# Reading a nanobody interface with a RelE/ParE family toxin

The starting design is a nanobody of 122 residues that sits against the helices and a strand of its target, a type II toxin-antitoxin system RelE/ParE family toxin from Bacteroidota. Every structure and binding outcome here comes from computation, not from measurement.

Target sequence: MAYRLQFFDEVIVDIQEAKNWYKEQKDGLEIKFSLAVEIALERITKFPTAYSIRYKNIRLIYTKTFPYVIHYYVDELHQLVVITAIVHRKRHPDTARKRV

Starting design: EVQLVESGGGLVQPGGSLTLSCAASGFTFSFYSMAWYRQAPGKKRELVAGILRSGIAFYADSVKGRFTISRDNAKNSVYLQMNSLRAEDTAVYYCAAAQGLLGLLLGEIDYWGQGTLVTVSS

Modelled complex:
Amino acid sequence: MAYRLQFFDEVIVDIQEAKNWYKEQKDGLEIKFSLAVEIALERITKFPTAYSIRYKNIRLIYTKTFPYVIHYYVDELHQLVVITAIVHRKRHPDTARKRV
Amino acid sequence: EVQLVESGGGLVQPGGSLTLSCAASGFTFSFYSMAWYRQAPGKKRELVAGILRSGIAFYADSVKGRFTISRDNAKNSVYLQMNSLRAEDTAVYYCAAAQGLLGLLLGEIDYWGQGTLVTVSS
């Protein structure tokens, strides 16, 4: 049974910024970006502990095609994957790390 | 024409259960992410639960552990099982459709239902 998702409020801003940027580059890129995020999220809800912990209790998954990193932790008691950041992989690491 | 028709609302006592249903027509249901929103009197409409086309679910913190969203693509339907209901769950519940998770999270909804009232009261 796949884990459920939960999102930090800051992730809404992360998503809006990335979506707006890709739409400015080319109509339709924001849709492809959105799909890449969904595919990555599907993978970690099915296999929540497949990737190693990188800092504190946070694990990382990279989106395919798009250079974004999804930061998350696993709440095994409630069967949740909690998304804390979705940011460009070249963004300053403190952006995501200071949220936890 | 596109329709989202909610049903299953009603009056229930605290601690009780209800199942909401939303029947969809007029679009390719399997291409859409679906959600339930709710709006209590004097409050903003808020996301309660969402379910991606893949079947992955997510929930507002306030309903975690009590509500379960599900979908049946063969019946073009989405459901909300509501357990351990509380007075603060009283609201009009709306079915919503968007072309992906990001639409649901950003509030960019393509289609809304008319709503079904849930009242939790002694």

Residues are numbered sequentially along each chain, not by an antibody scheme.

Two binder loops, CDR2 and CDR3, make the contacts. In CDR2, Ala57 forms a backbone-to-backbone hydrogen bond with Leu5 in the target's strand. Around it, Ile56 touches target Leu5, Glu42 and Thr45, Phe58 covers target Leu5 and Phe7, and Tyr59 rests on target Arg4.

In CDR3, Leu101, Leu102, Leu105 and Leu106 spread over the target's helical surface and its Phe7. The backbone of Leu101 also hydrogen bonds to target Glu38, and binder Glu108 forms a salt bridge with target Lys19.

## 1. Leucine 106 to methionine

Q: Is the leucine 106 to methionine candidate predicted to be a poorer binder than the starting design?

A: Yes, a far poorer one. In CDR3, Leu106 lies against Ile15, Gln16 and Lys19 on a target helix, and with methionine the binder has no reliable placement. Both side chains are hydrophobic, so leucine's branched, less flexible shape may be what matters.

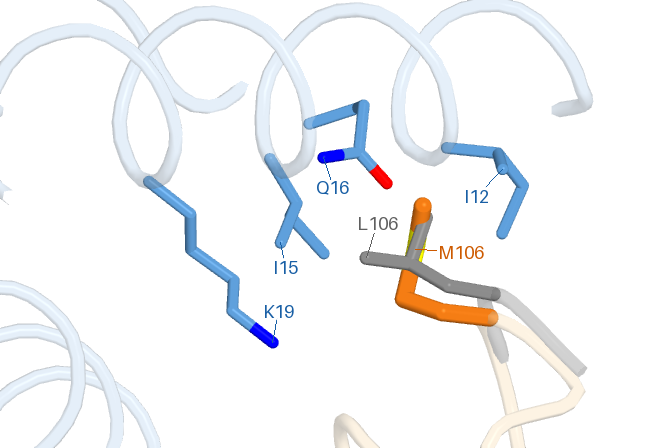
Leucine 106 to methionine, with the old side chain in gray, the new one in orange, and target Ile12, Ile15, Gln16 and Lys19 in blue. Dashes in these pictures mark polar contacts in a single prediction; only those that persist from model to model count as bonds in the text.

## 2. Phenylalanine 58 to proline

Q: Is phenylalanine 58 to proline expected to increase affinity for the target?

A: No; a large decrease is expected. The CDR2 ring that covers target Leu5 and Phe7 is gone, and the binding arrangement becomes uncertain. Proline also restricts the backbone, which could disturb the hydrogen bond made by the neighbouring binder Ala57.

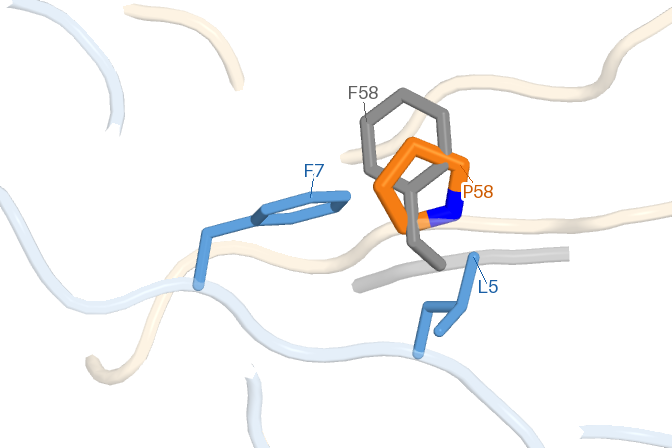
Phenylalanine 58 to proline, beside target Leu5 and Phe7.

## 3. Isoleucine 56 to threonine

Q: Is the isoleucine 56 to threonine candidate a weaker or stronger partner for the target?

A: Weaker, the prediction says. Threonine keeps this CDR2 position in touch with target Leu5 and Thr45 but loses Glu42. It is branched like isoleucine, yet smaller and more polar, so it probably fills the space between strand and helix less well.

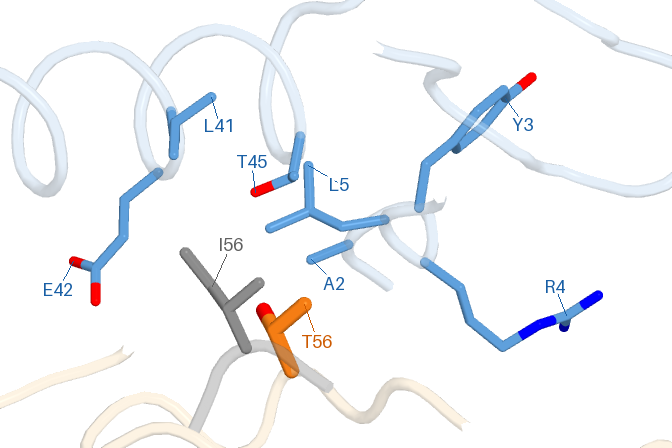
Isoleucine 56 to threonine, among target residues including Leu5, Leu41, Glu42 and Thr45.

## 4. Leucine 106 to phenylalanine

Q: Does leucine 106 to phenylalanine give a poorer predicted binder than the running best?

A: Yes, much poorer. Leucine fits against target Ile15, Gln16 and Lys19, whereas the aromatic candidate cannot be positioned with confidence. With methionine also faring badly, hydrophobic character alone seems insufficient here.

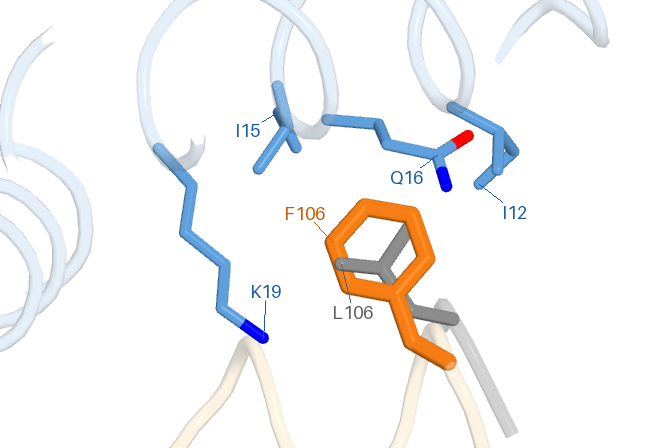
Leucine 106 to phenylalanine, with target Ile12, Ile15, Gln16 and Lys19.

## 5. Leucine 105 to asparagine

Q: Should we expect leucine 105 to asparagine to raise affinity?

A: No; a steep fall is expected. Leu105 in CDR3 meets the nonpolar target residues Phe7 and Ile12, and no dependable complex emerges with asparagine. Its amide would presumably give up water there without finding hydrogen bond partners in return.

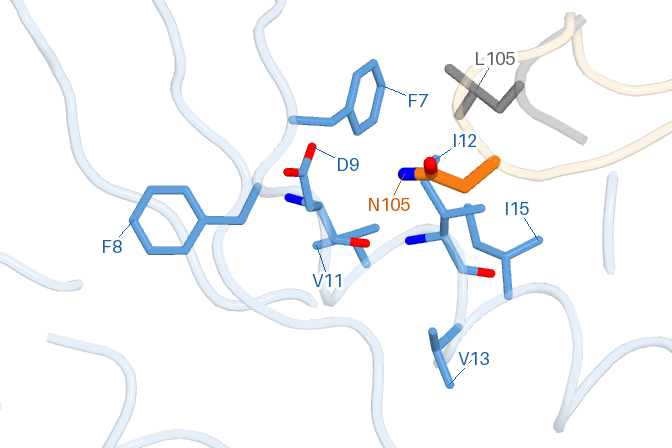
Leucine 105 to asparagine, laid onto the earlier design's pose, near target residues including Phe7, Ile12 and Ile15.

## 6. Leucine 105 to valine

Q: Does leucine 105 to valine make a weaker or stronger partner?

A: Far weaker, as modelled. Valine is nonpolar, yet this candidate also lacks a settled position on the target. Being shorter, it may fail to reach target Phe7 and Ile12 as leucine does. The two mutations at this site suggest a need for both reach and hydrophobicity.

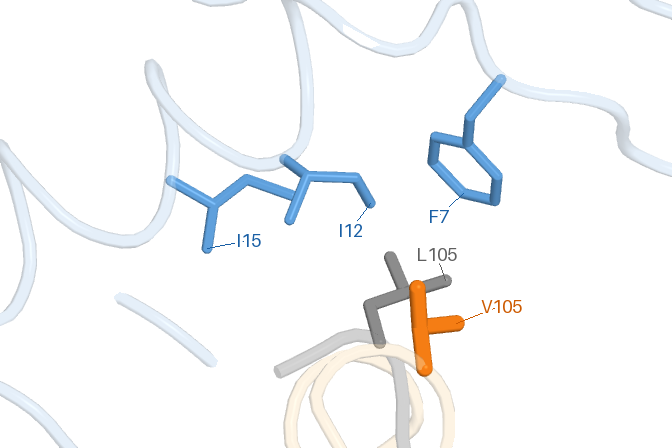
Leucine 105 to valine, with target Phe7, Ile12 and Ile15.

## 7. Isoleucine 56 to lysine

Q: Is the isoleucine 56 to lysine candidate computed to bind more poorly than the running best?

A: Yes, far more poorly. Isoleucine touches target Leu5, Glu42 and Thr45. Lysine could in principle pair with that glutamate, but no convincing bound arrangement appears. A charge beside the nonpolar target Leu5 may cost too much. The starting design remains the running best.

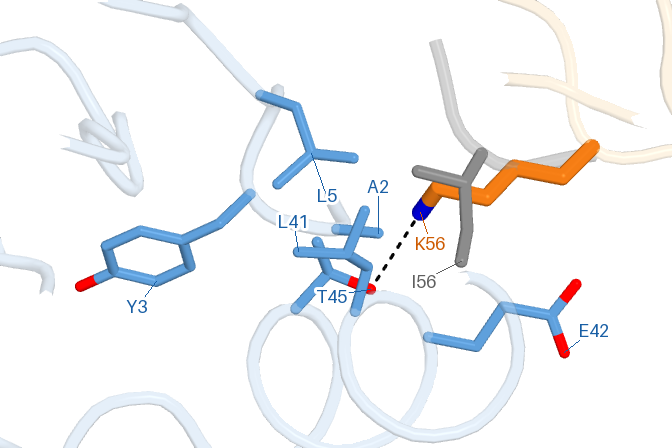
Isoleucine 56 to lysine, among target residues including Leu5, Glu42 and Thr45.

## 8. Serine 33 to asparagine

Q: Is serine 33 to asparagine expected to increase affinity?

A: Yes, an increase is expected. Ser33 in CDR1 has no consistent contact with the target, while asparagine hydrogen bonds to Glu38 on a target helix. Its longer side chain probably brings a donor within reach of the carboxylate, outweighing the loss of contact between binder Leu101 and target Phe7. This mutation is carried forward in the running best.

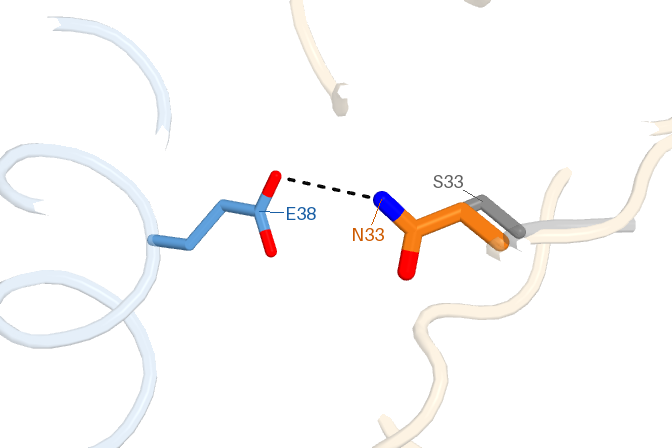
Serine 33 to asparagine, beside target Glu38.

## 9. Glutamine 99 to tyrosine

Q: Is the glutamine 99 to tyrosine candidate a weaker or stronger partner?

A: Much stronger, by prediction. Gln99 in CDR3 only grazes target Glu38, whereas tyrosine lies against the helical target residues Ile31 and Leu35. The broad ring likely helps by covering nonpolar surface that glutamine leaves unused. The running best now carries both Asn33 and Tyr99.

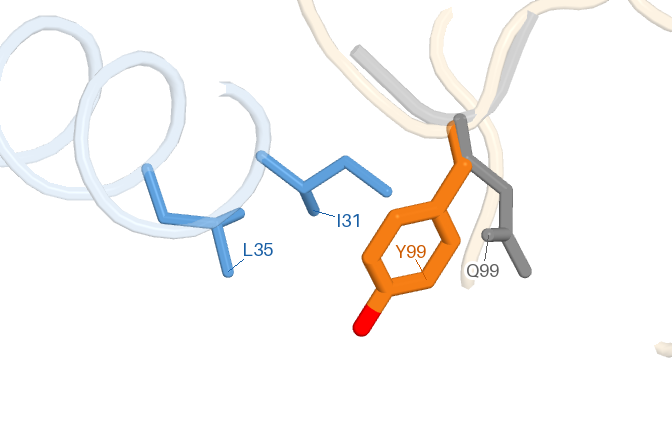
Glutamine 99 to tyrosine, with target Ile31 and Leu35.

## 10. Serine 54 to methionine

Q: Is the serine 54 to methionine candidate predicted to be a poorer binder than the running best?

A: Yes, by a wide margin. Ser54 in CDR2 just brushes target Glu42, and methionine makes fuller contact with it. That contact does not itself explain the loss, although crowding a carboxylate with a nonpolar chain may be unfavorable.

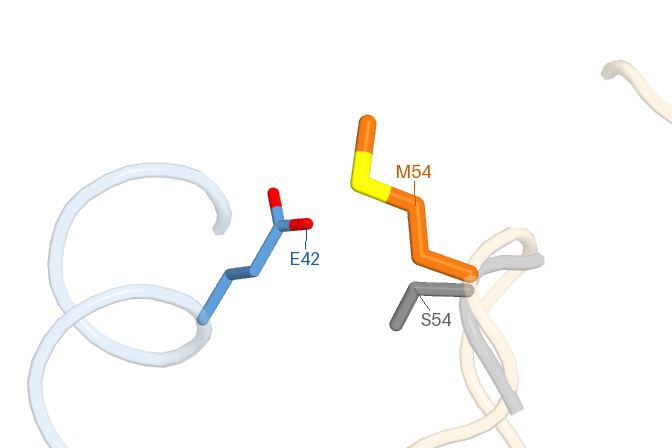
Serine 54 to methionine, beside target Glu42.

## 11. Leucine 52 to arginine

Q: Is leucine 52 to arginine expected to improve affinity?

A: No; a large drop is expected. Leu52 in CDR2 makes no lasting target contact, and arginine only skims target Glu38 and Glu42. Meanwhile target Glu38 loses its hydrogen bond with binder Asn33 and a salt bridge it makes with binder Arg53 in the running best. Binder Ile56 trades target Glu42 for Ala2, and binder Leu102 gains packing and a backbone hydrogen bond with target Glu38. Arginine seems to upset a polar network that these gains cannot replace.

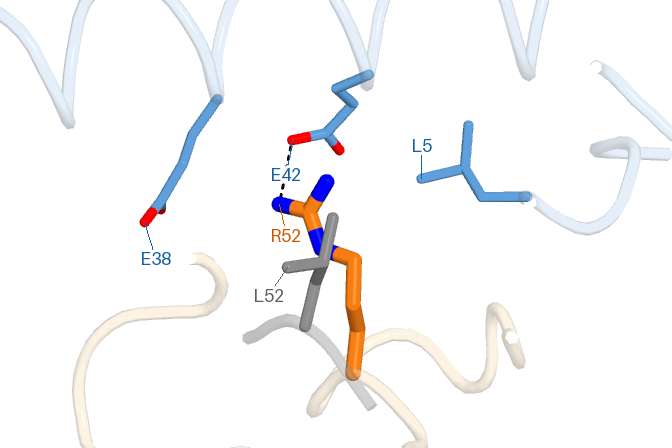
Leucine 52 to arginine, with target Leu5, Glu38 and Glu42.

## 12. Leucine 106 to phenylalanine

Q: With binder Asn33 and Tyr99 in place, does leucine 106 to phenylalanine make a weaker or stronger partner?

A: Far weaker, in the computed comparison. Leu106 now rests on target Ile15 and Gln16, and the ring again leaves the binder's position in doubt. Gains elsewhere apparently do not make this site more tolerant of bulk.

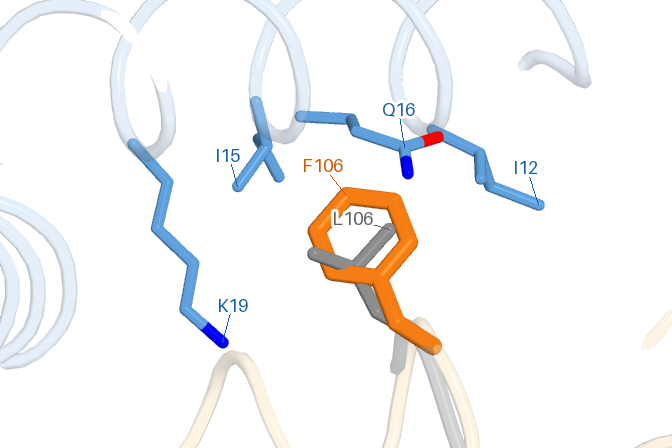
Leucine 106 to phenylalanine, near target Ile12, Ile15, Gln16 and Lys19.

## 13. Leucine 102 to arginine

Q: Does leucine 102 to arginine give a poorer predicted binder than the running best?

A: Yes, far poorer. Leu102 in CDR3 nestles against target Ile15, Phe33 and Ser34, with its backbone hydrogen bonded to that serine. Arginine yields no trustworthy complex, plausibly because a long, charged side chain does not suit this largely nonpolar spot.

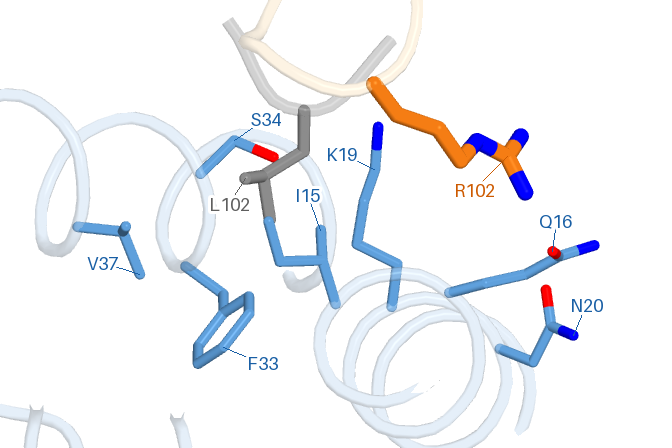
Leucine 102 to arginine, among target residues including Ile15, Lys19, Phe33 and Ser34.

## 14. Leucine 102 to valine

Q: Is leucine 102 to valine expected to increase affinity?

A: No; essentially no change is expected. Valine keeps the contacts with target Ile15 and Ser34, including the backbone hydrogen bond. It loses target Phe33 but meets target Lys19, as binder Leu106 now does too. These exchanges may roughly cancel, and the running best keeps leucine.

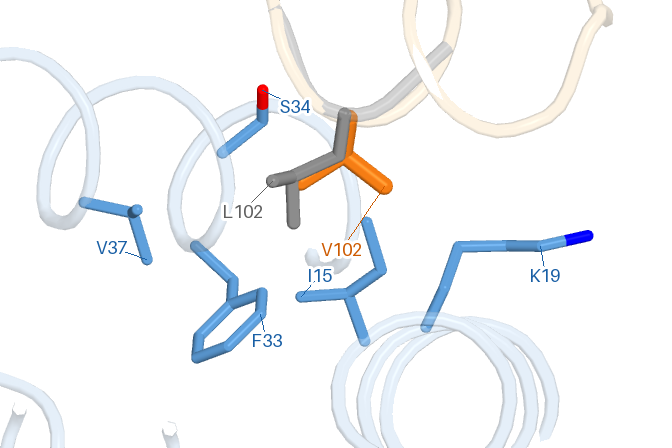
Leucine 102 to valine, with target Ile15, Lys19, Phe33, Ser34 and Val37.

## 15. Isoleucine 56 to histidine

Q: Is the isoleucine 56 to histidine candidate a weaker or stronger partner?

A: Much weaker, as predicted. Isoleucine's fit against target Leu5, Glu42 and Thr45 gives way to an uncertain placement. Threonine, lysine and histidine are all more polar than isoleucine and differ from it in size or shape, so either property could underlie their losses.

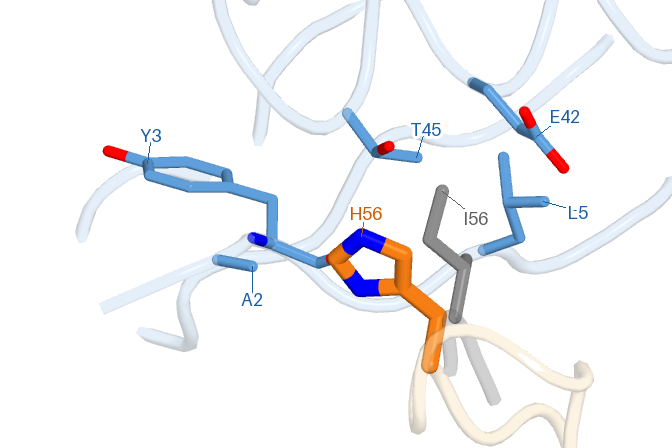
Isoleucine 56 to histidine, with target Ala2, Tyr3, Leu5, Glu42 and Thr45.

## 16. Phenylalanine 58 to histidine

Q: Is the phenylalanine 58 to histidine candidate modelled as a poorer binder than the running best?

A: Yes, a much poorer one. Phenylalanine covers target Leu5 and Phe7, while histidine leaves no well-defined binding mode. A smaller, polar ring seems an inadequate cover for this patch. Proline likewise removes the large nonpolar face, which may account for both results.

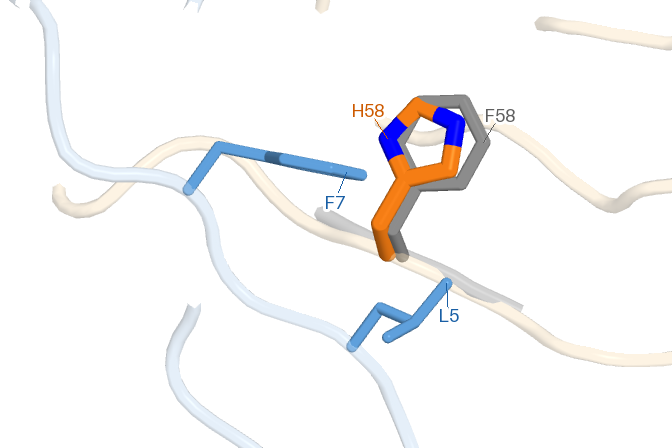
Phenylalanine 58 to histidine, beside target Leu5 and Phe7.

## 17. Serine 54 to asparagine

Q: Should we expect higher affinity from serine 54 to asparagine?

A: No; much lower affinity is expected. Serine hardly reaches target Glu42, yet with asparagine the binder cannot be placed reliably. So faint a contact does not explain the outcome. Since methionine fares badly too, this position may need a small residue.

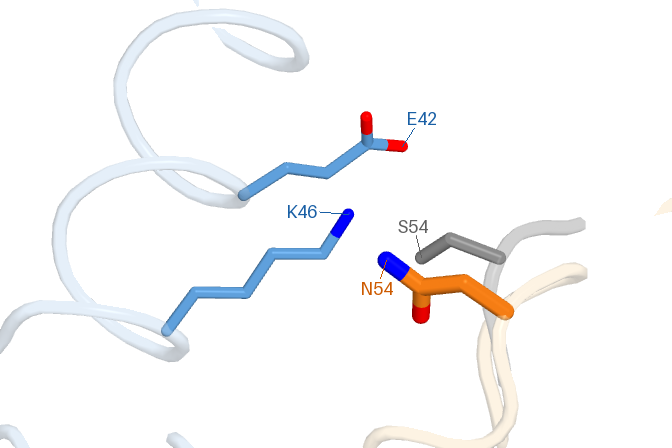
Serine 54 to asparagine, near target Glu42 and Lys46.

## What this target wants from a binder

The best design overall combines serine 33 to asparagine with glutamine 99 to tyrosine. It has a confidently modelled interface and is predicted to bind far better than the starting design.

Final design: EVQLVESGGGLVQPGGSLTLSCAASGFTFSFYNMAWYRQAPGKKRELVAGILRSGIAFYADSVKGRFTISRDNAKNSVYLQMNSLRAEDTAVYYCAAAYGLLGLLLGEIDYWGQGTLVTVSS

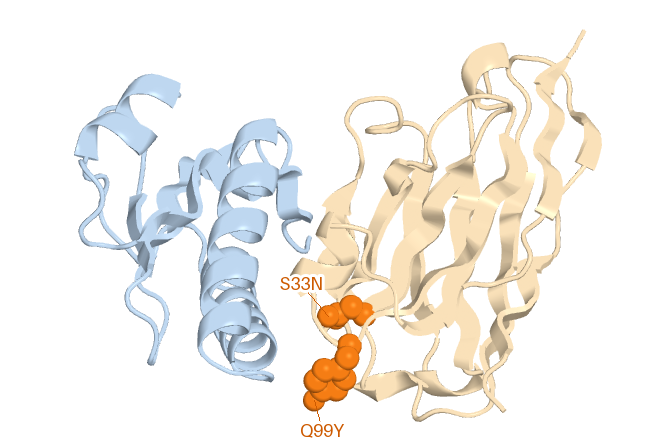
The whole final complex, with the target in pale blue, the binder in pale orange, and the side chains changed from the start, Asn33 and Tyr99, as orange spheres.

Along the target's strand, the predictions favor a branched hydrophobic residue at binder position 56 and a nonpolar aromatic ring at 58, flanking the backbone hydrogen bond of Ala57. Binder Tyr59 rests on target Arg4, and framework residues Asp61 and Lys64 hydrogen bond to target Gln6, though no candidate tests these residues.

On the target's helices, they favor hydrophobic CDR3 side chains of particular shapes. In the final design, Leu105 meets target Phe7 and Ile15, Leu106 meets target Ile15 and Gln16, and the ring of Tyr99 covers target Ile31 and Leu35. Position 102 accepts leucine or valine, and its backbone joins that of Leu101 in hydrogen bonding to target Ser34.

Among polar contacts, they favor a hydrogen bond donor at binder position 33 that reaches target Glu38. The salt bridges from binder Arg53 to that glutamate and from binder Glu108 to target Lys19 are also present, but their separate worth is untested.

The predictions argue against polar replacements at binder positions 56, 58 and 105, proline at 58, arginine at 52 or 102, and larger residues at 54. Even nonpolar swaps, valine at 105 and methionine or phenylalanine at 106, are predicted to weaken binding sharply, so a side chain's shape appears to matter here along with its chemistry.